Scientist: The target is a FAS1 domain-containing protein from Glomeromycetes.

Target sequence: MEKDLTTFVDYLRMFGDIIDRLDDKDESLTLFAPINKVFHNATNKPSYVTSSSEDPMEKIRRFVLAHIVPKSSKLHNGEKLDTLLEGTKIEVKLGNDGNFILNEKANTGMTKEAVNGRFYKIDATLI

Starting nanobody, numbered sequentially: QVQLVQSGGGLVQAGGSLRLSCAASVRLSDFNTMGWYRQAPGKQRELVADITMFGDTDYADSGKGRFTISRDNAKNTVYLQMNRLKPEDTAVYYCHATDVVDPDLQAWGQGTQVTVSS

Here is the predicted structure of the unmutated complex.
């Protein structure tokens, strides 16, 4: 269990159907998991939180789906990956240090973390 | 815009207790994390305690064992119980909240002075 991923893992566990797909041996999925620091880093000049009529559960579901790709392959420079969130893609670029940069903001680090298949920790959200 | 309205605080003798409150203008389930930061004169704002929408808590070492954070979803309010206060706890305390999915969307309360005399 990854201690720096508890927020994202808790979000995943809210959706049994997504968990079932992640456990399905017939599916090849890649997960891009934001680290906890992404959610806990207060800033002096934040954008204001706005009121929304949308159900928070639906917001979280879309967030989770946008971080899962329905293929299990190595990342390649220049790819645009479909996510489980329809109409949402991840743009992949190879960084100077050999890491991948996703959507021009999220870094994957130099080495894959080995957690039950294809899995990347990232230092920003993809949406 | 989301509003965080703080109450509590004030002047207390060392060894005393205070309870800070932070009432949100929206459901607490709209936030991933709520908590308190504090800032003493000439110092950087530092985390004191936070609590997630799942009830998981985190405490800075300076208050661990003395401070307790809790939430009341029905009242849209988060509380910080501060016991055995020390003069070094003197600071302005700020309530903070982060959006459930967008970490760039954050809200701060107006600040509450806590002064602990020896």
């Amino acid at each position: 269990m990854e201690k720096d991923l508890t927020t994202f893992v808790d979000y995943l566990r809210m959706f049994g159907d997504i968990i079932d797909r992640l456990d399905d041996k017939d599916e090849s999925l890649t997960l891009f998991a934001p680290i906890n620091k992404v959610f806990h880093n207060a800033t002096n000049k934040p954008s204001y939180v706005t009121s929304s009529s949308e159900d928070p559960m639906e917001k979280i579901r879309r967030f989770v789906l946008a971080h899962i790709v329905p293929k299990s392959s190595k990342l390649h420079n220049g790819e645009k990956l479909d996510t489980l969130l329809e109409g949402t893609k991840i743009e992949v670029k190879l960084g100077n240090d050999g890491n991948f940069i996703l959507n021009e903001k999220a870094n994957t680090g130099m080495t894959k973390e080995a957690v039950n298949g294809r899995f990347y920790k990232i230092d920003a959200t993809l949406i | 815009q989301v509003q965080l309205v703080q109450s509590g605080g004030g002047l207390v003798q060392a060894g005393g207790s205070l309870r800070l409150s932070c009432a949100a203008s929206v459901r607490l389930s709209d936030f991933n994390t709520m908590g308190w930061y504090r800032q003493a004169p000439g110092k950087q704002r530092e985390l004191v305690a936070d609590i997630t929408m799942f009830g998981d808590t985190d405490y800075a070492d300076s208050g661990k064992g003395r401070f307790t954070i809790s939430r009341d979803n029905a009242k849209n309010t988060v509380y910080l119980q501060m016991n055995r206060l020390k003069p070094e706890d003197t600071a302005v305390y700020y309530c903070h909240a982060t959006d459930v999915v967008d970490p760039d969307l954050q809200a701060w309360g107006q600040g509450t002075q806590v002064t602990v005399s020896s």

Colleague: The structures and binding outcomes here are all computed predictions, not measurements.

Scientist: Compared with the starting design, does Phe31→Asn + Asp99→Ile in the binder improve binding?

Colleague: No, predicted binding falls sharply. Phe31 in CDR1 only grazes the target's Val49, while Asp99 in CDR3 forms a salt bridge with the target's Lys59. Isoleucine cannot pair with that charge, but the variant has no reliable pose, and either mutation could be responsible.

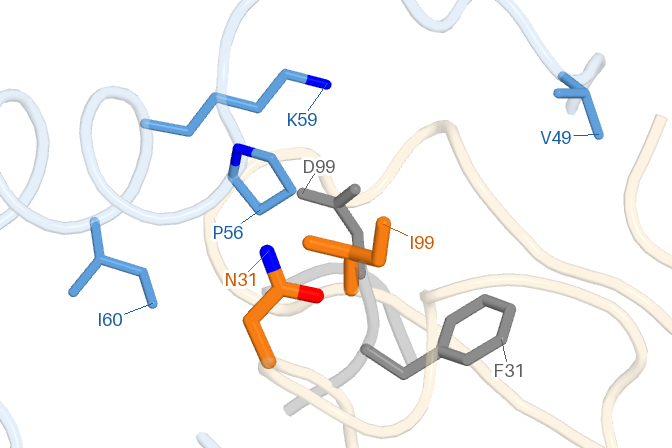
Phe31→Asn + Asp99→Ile near the target's Val49 and Lys59, with old side chains gray, new ones orange and target residues blue. Only one of the repeated predictions is pictured each time, with dashes for its possible hydrogen bonds; only those that persist from model to model count as bonds in the text.

Scientist: Would Asp50→Glu + Val100→Ala be a stronger or a weaker candidate?

Colleague: Weaker, the predictions suggest. In CDR2, the longer Glu50 hydrogen-bonds to the target's His40, which Asp50 hardly reaches. In CDR3, Ala100 keeps valine's backbone hydrogen bond to the target's Tyr11 and its contact with Ile60, but no longer packs against Tyr11. That lost packing may outweigh the new bond.

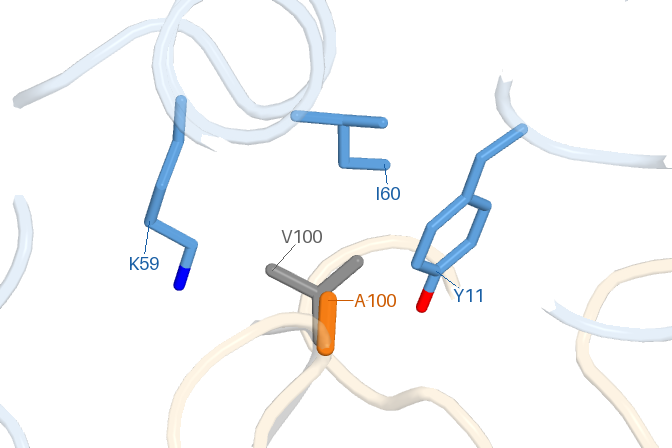
Val100→Ala beside the target's Tyr11, Lys59 and Ile60.

Scientist: What do you predict Phe54→Lys + Leu105→Trp does to target engagement?

Colleague: Probably much weaker engagement. Phe54 in CDR2 lies against the target's Asp10, Tyr11 and Met14, and Leu105 in CDR3 against the target's Val49. One mutation replaces a nonpolar ring with a charge and the other adds bulk. With no dependable pose, their effects can't be separated.

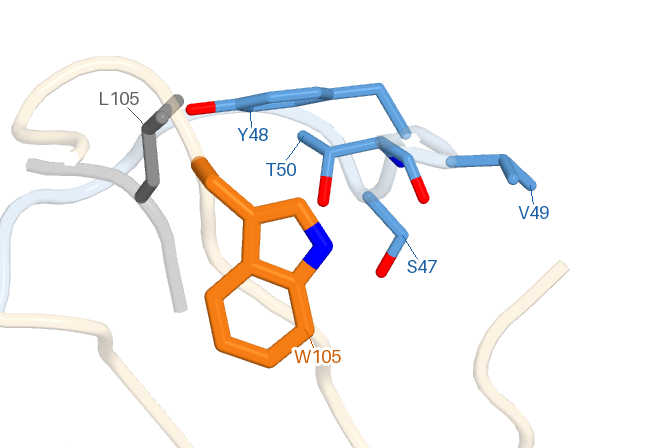
Leu105→Trp near the target's Tyr48, Val49 and Thr50.

Scientist: Should Arg27→Val be avoided?

Colleague: Yes, predicted binding drops. Arg27 in CDR1 packs against the target's Pro56, whereas valine makes no lasting contact and is probably too short to reach. The starting design remains the best so far.

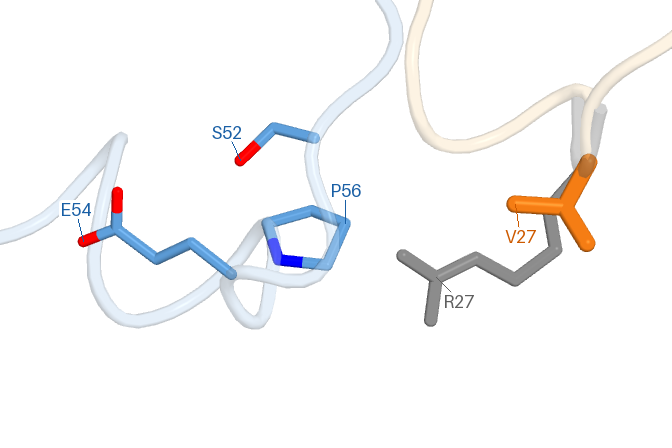
Arg27→Val near the target's Ser52, Glu54 and Pro56.

Scientist: Does Ser29→Asn + Asn32→Ile bind better than that design?

Colleague: Yes, predicted binding improves, and both CDR1 mutations carry forward. Position 29 only brushes the target's Pro56 before and after. Asn32 hydrogen-bonds to the target's Tyr11 and rests on Phe39; Ile32 gives up the bond but packs against Thr7, Tyr11 and Phe39. A nonpolar side chain plausibly suits this aromatic patch, though the pair isn't separated. The gain comes despite the binder's Val2, Thr33 and Met53 each losing a packing contact.

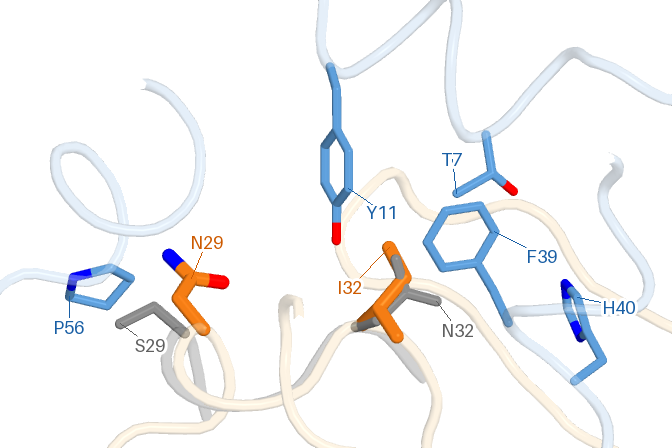
Asn32→Ile + Ser29→Asn with the target's Thr7, Tyr11, Phe39 and Pro56.

Scientist: Is Phe31→Ala + Gln106→His a stronger or a weaker candidate than this new best?

Colleague: Far weaker, by prediction. Phe31 now just skims the target's Tyr48. Gln106 in CDR3 hydrogen-bonds to the backbone of the target's Asn41 and Thr43, packs against Ala42 and Thr43, and pairs backbone to backbone with Tyr48. Histidine may not reproduce that network, but alanine also removes a large ring, and no trustworthy pose emerges.

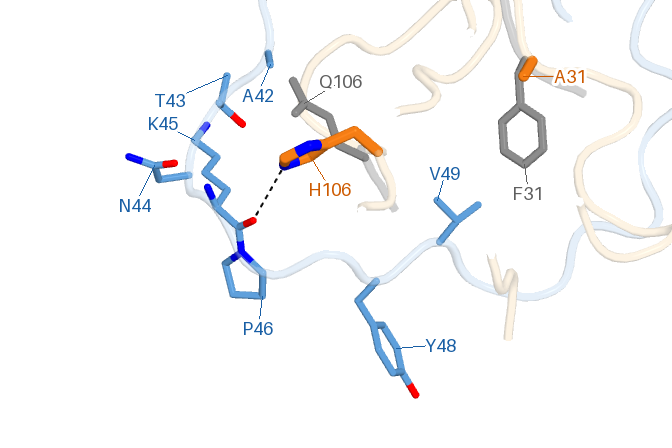
Gln106→His + Phe31→Ala near the target's Ala42, Thr43 and Tyr48.

Scientist: What follows for engagement from Val100→Pro + Gln106→Gly?

Colleague: Much weaker engagement is expected. Pro100 retains the backbone bond to the target's Tyr11 and the contact with Ile60, but loses the Tyr11 packing. Gly106, with no side chain, loses glutamine's whole network and only grazes the target's Val49. The binder's Asp50 gains a contact, while its Arg27, Met53 and Trp108 each lose one, suggesting wider loosening.

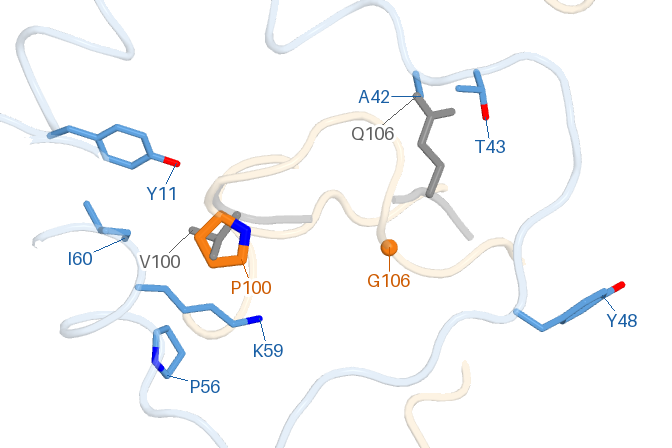
Gln106→Gly + Val100→Pro near the target's Tyr11, Ala42, Thr43 and Ile60.

Scientist: Is Asn29→Gln one to avoid?

Colleague: Not necessarily; it's predicted to be about neutral. Either amide only brushes the target's Pro56, so length seems to matter little here. The binder's Phe31 and Asp99 gain contacts with the target's Tyr48 without evident benefit, and Asn29 stays.

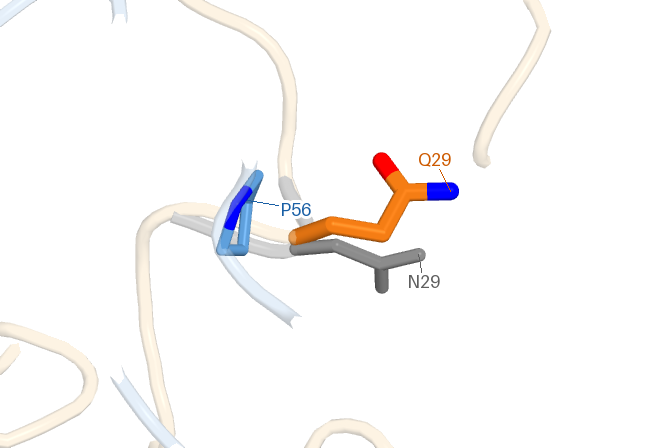
Asn29→Gln beside the target's Pro56.

Scientist: Against the best design so far, does Thr33→Leu + Val100→Glu improve binding?

Colleague: No, computed binding declines steeply. Thr33 in CDR1 hydrogen-bonds to the backbone of the target's Phe39, and leucine has no hydroxyl to offer. Glutamate puts a charge where valine packs against the target's Tyr11 and Ile60. Either could be costly, but the pose is too uncertain to tell.

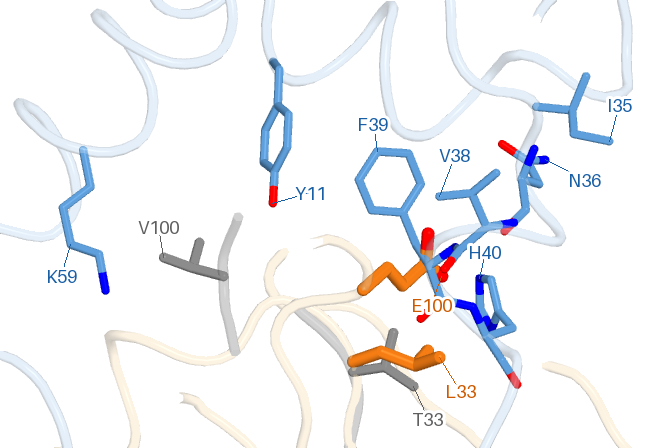
Val100→Glu + Thr33→Leu, laid onto the earlier design's pose, near the target's Tyr11, Phe39 and His40.

Scientist: Would Gln106→Trp make a stronger or a weaker candidate?

Colleague: Much weaker, according to the predictions. Tryptophan still packs against the target's Thr43, and its backbone pairs with Tyr48 and now Val49. However, the hydrogen bonds to the Asn41 and Thr43 backbone disappear, as does the Ala42 packing. The binder's Ile32 and Trp108 each lose a contact too. This target loop seems to need glutamine's slim, polar amide more than extra surface.

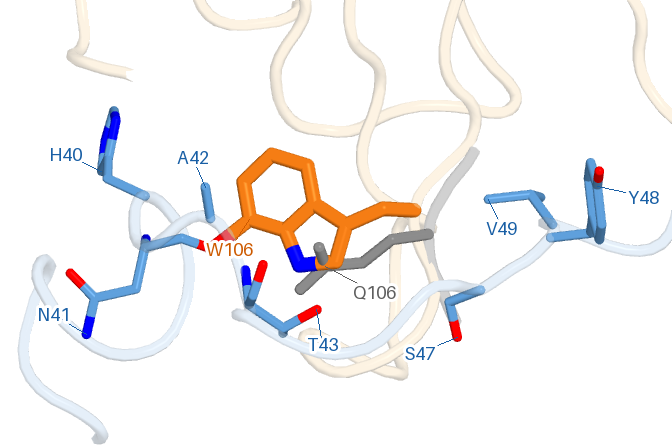
Gln106→Trp beside the target's Asn41, Ala42, Thr43 and Tyr48.

Scientist: Predict the consequence of Val26→Tyr + Val100→Ala.

Colleague: Probably weaker engagement. In CDR1, Val26 scarcely reaches the target's Ser51, while tyrosine packs against Ser51 and Ser52 and hydrogen-bonds to the Ser52 backbone. The binder's Val2, Thr33 and Met53 also regain contacts. But Ala100 again loses packing against the target's Tyr11. Both alanine variants fall back despite gains elsewhere, which points to valine's branches mattering, without proving it.

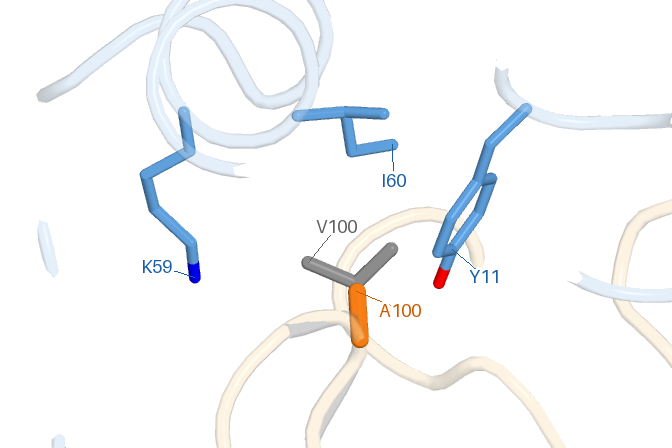
Val100→Ala near the target's Tyr11, Lys59 and Ile60.

Scientist: Should we avoid Asp99→Ile + Leu105→Trp?

Colleague: Yes, modelled binding drops a long way. Ile99 trades the salt bridge with the target's Lys59 for packing against Lys59 and Pro56. Leu105 rests on the target's Tyr48, whereas Trp105 lies against Ser52, Glu54 and Pro56 and hydrogen-bonds to the Glu54 backbone. The binder adopts a different pose, so these contacts replace the earlier fit rather than adding to it.

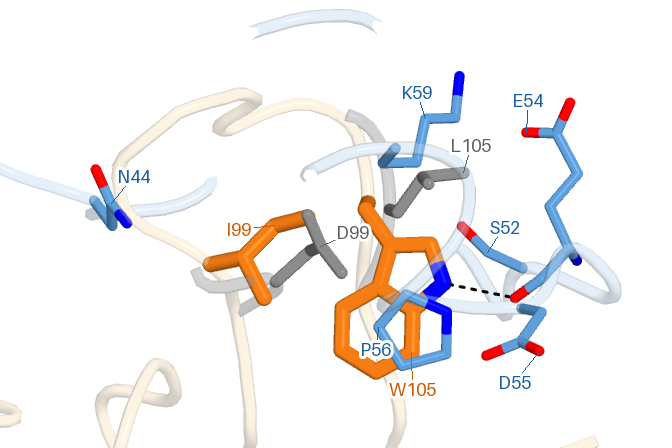
Leu105→Trp + Asp99→Ile, with the old binder laid onto the new pose, near the target's Ser52, Glu54, Pro56 and Lys59.

Scientist: Does Phe31→Leu improve on the best design so far?

Colleague: No, predicted binding is far weaker. Phenylalanine only skims the target's Tyr48, and leucine has no stable contact, which hardly explains so large a drop. The neighboring Ile32 also loses its packing against the target's Phe39, so the ring may hold CDR1 in shape. That would fit the poor variants containing asparagine or alanine here.

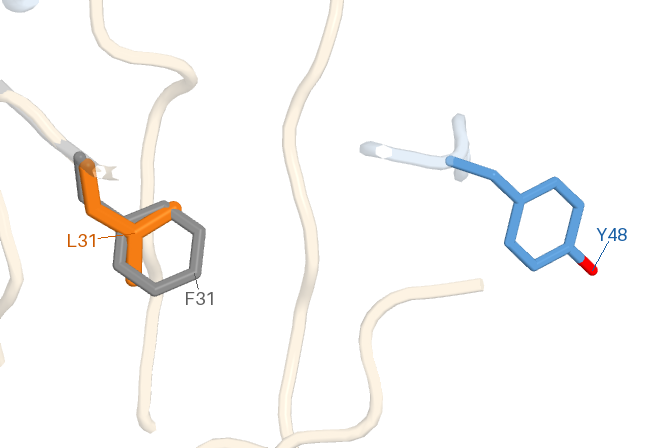
Phe31→Leu near the target's Tyr48.

Scientist: Stronger or weaker with Ile32→Glu + Phe54→Tyr?

Colleague: Far weaker, the modelling suggests, with no convincing pose. Glutamate brings a charge to where isoleucine meets the target's Thr7, Tyr11 and Phe39. Tyrosine adds a hydroxyl to the ring lying against the target's Asp10, Tyr11 and Met14. Both make packing side chains more polar, but this pair can't show which matters.

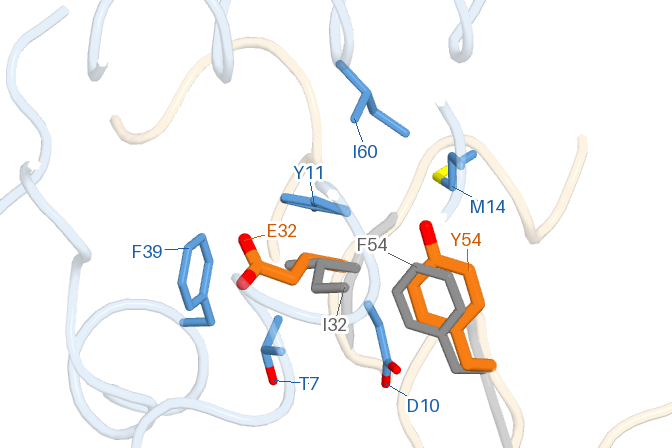
Phe54→Tyr + Ile32→Glu, laid onto the earlier design's pose, near the target's Thr7, Tyr11, Met14 and Phe39.

Scientist: How would Asp56→Ile + His96→Leu affect engagement?

Colleague: Probably little change, so neither is kept. Asp56 in CDR2 sits near the target's like-charged Asp10; isoleucine removes that pairing but makes hardly any contact. In CDR3, Leu96 packs against the target's Ala42 just as histidine does. The binder's Thr33, Asp99 and Asp104 gain contacts while Trp108 loses a hydrogen bond. Both positions may be tolerant, or the effects may cancel.

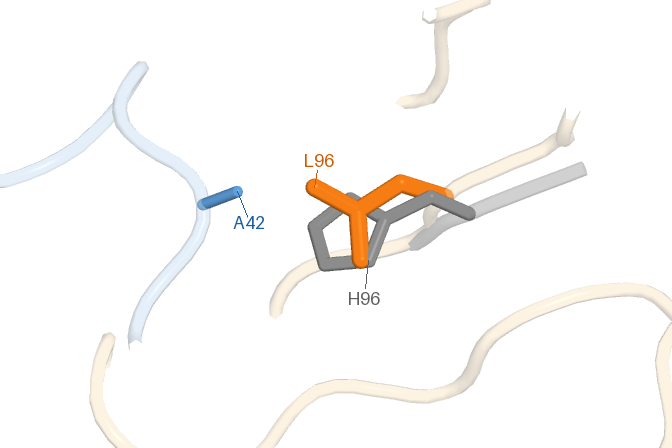
His96→Leu beside the target's Ala42.

Scientist: Should Phe54→Tyr on its own be avoided?

Colleague: Yes, predicted binding drops sharply. Tyrosine packs against the same target residues, Asp10, Tyr11 and Met14, and the binder's Thr33 even regains its contact with the target's His40. The contacts don't explain the loss. Perhaps polar groups are costly to bury here, which would also fit the variant containing lysine.

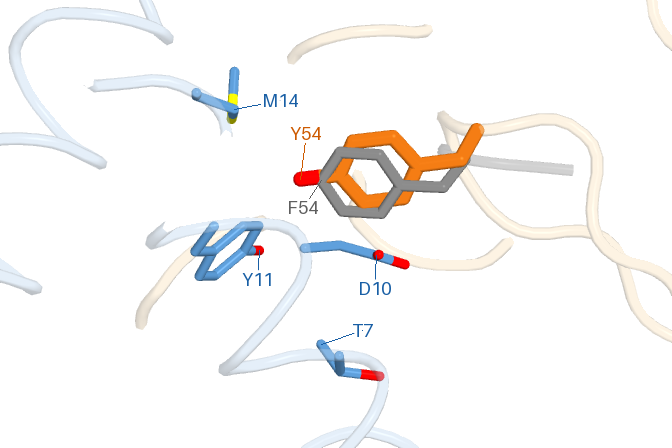
Phe54→Tyr against the target's Asp10, Tyr11 and Met14.

Scientist: Does Leu105→Glu bind better than the best design so far?

Colleague: Yes, predicted binding improves, and the mutation is kept. Leucine packs against the target's Tyr48. Glutamate instead packs against Val49 and hydrogen-bonds to both the backbone and side chain of Thr50. Its carboxylate probably suits these exposed polar groups, which leucine cannot bond to. The binder's Phe31 and Asp99 also gain packing against the target's Val49, and Thr33 against His40, although Trp108 loses its bond to the target's Thr43 backbone.

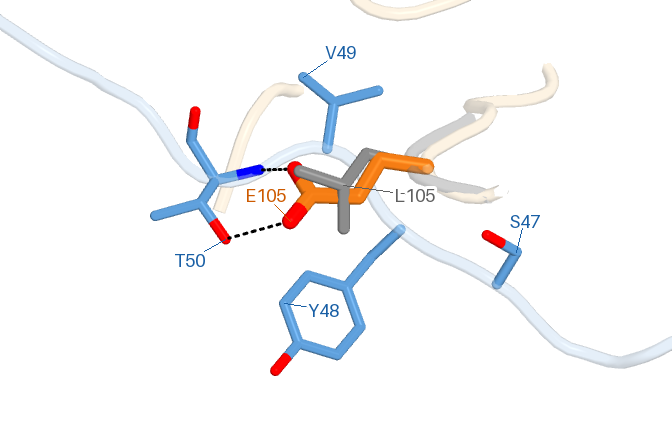
Leu105→Glu beside the target's Tyr48, Val49 and Thr50.

Scientist: Which design is best overall?

Colleague: The one carrying Ser29→Asn + Asn32→Ile + Leu105→Glu. It is predicted to bind far better than the start, with a confidently modelled interface.

Final sequence: QVQLVQSGGGLVQAGGSLRLSCAASVRLNDFITMGWYRQAPGKQRELVADITMFGDTDYADSGKGRFTISRDNAKNTVYLQMNRLKPEDTAVYYCHATDVVDPDEQAWGQGTQVTVSS

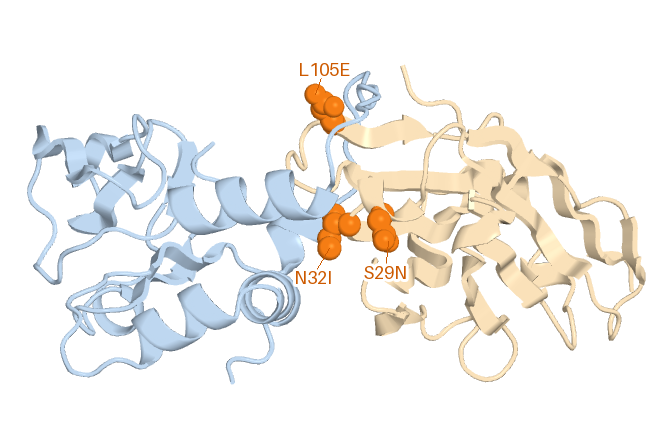
The whole final complex, with the target pale blue, the binder pale orange and side chains that differ from the start as orange spheres.

Scientist: What does this target want from a binder?

Colleague: The predictions favor nonpolar side chains against the target's helices. The binder's Ile32 covers Thr7, Tyr11 and Phe39, its Phe54 covers Asp10, Tyr11 and Met14, and its Val100 and Val101 meet Ile60. Along the target's loop from Asn41 to Thr50, they favor flexible side chains that hydrogen-bond, namely the binder's Gln106 and Glu105. They also favor keeping the long Arg27, which reaches the target's Pro56 and finally bonds to the Ser53 and Glu54 backbone, and the aromatic Phe31, despite its modest contact.

Avoid a hydroxyl on the binder's ring at 54, leucine at 31, valine at 27 and tryptophan at 106, since each alone weakens predicted binding. Shrinking Val100, replacing Asp99 with isoleucine, putting tryptophan at 105 and placing charges at 32, 54 or 100 also look unfavorable, though that evidence comes only from paired mutations.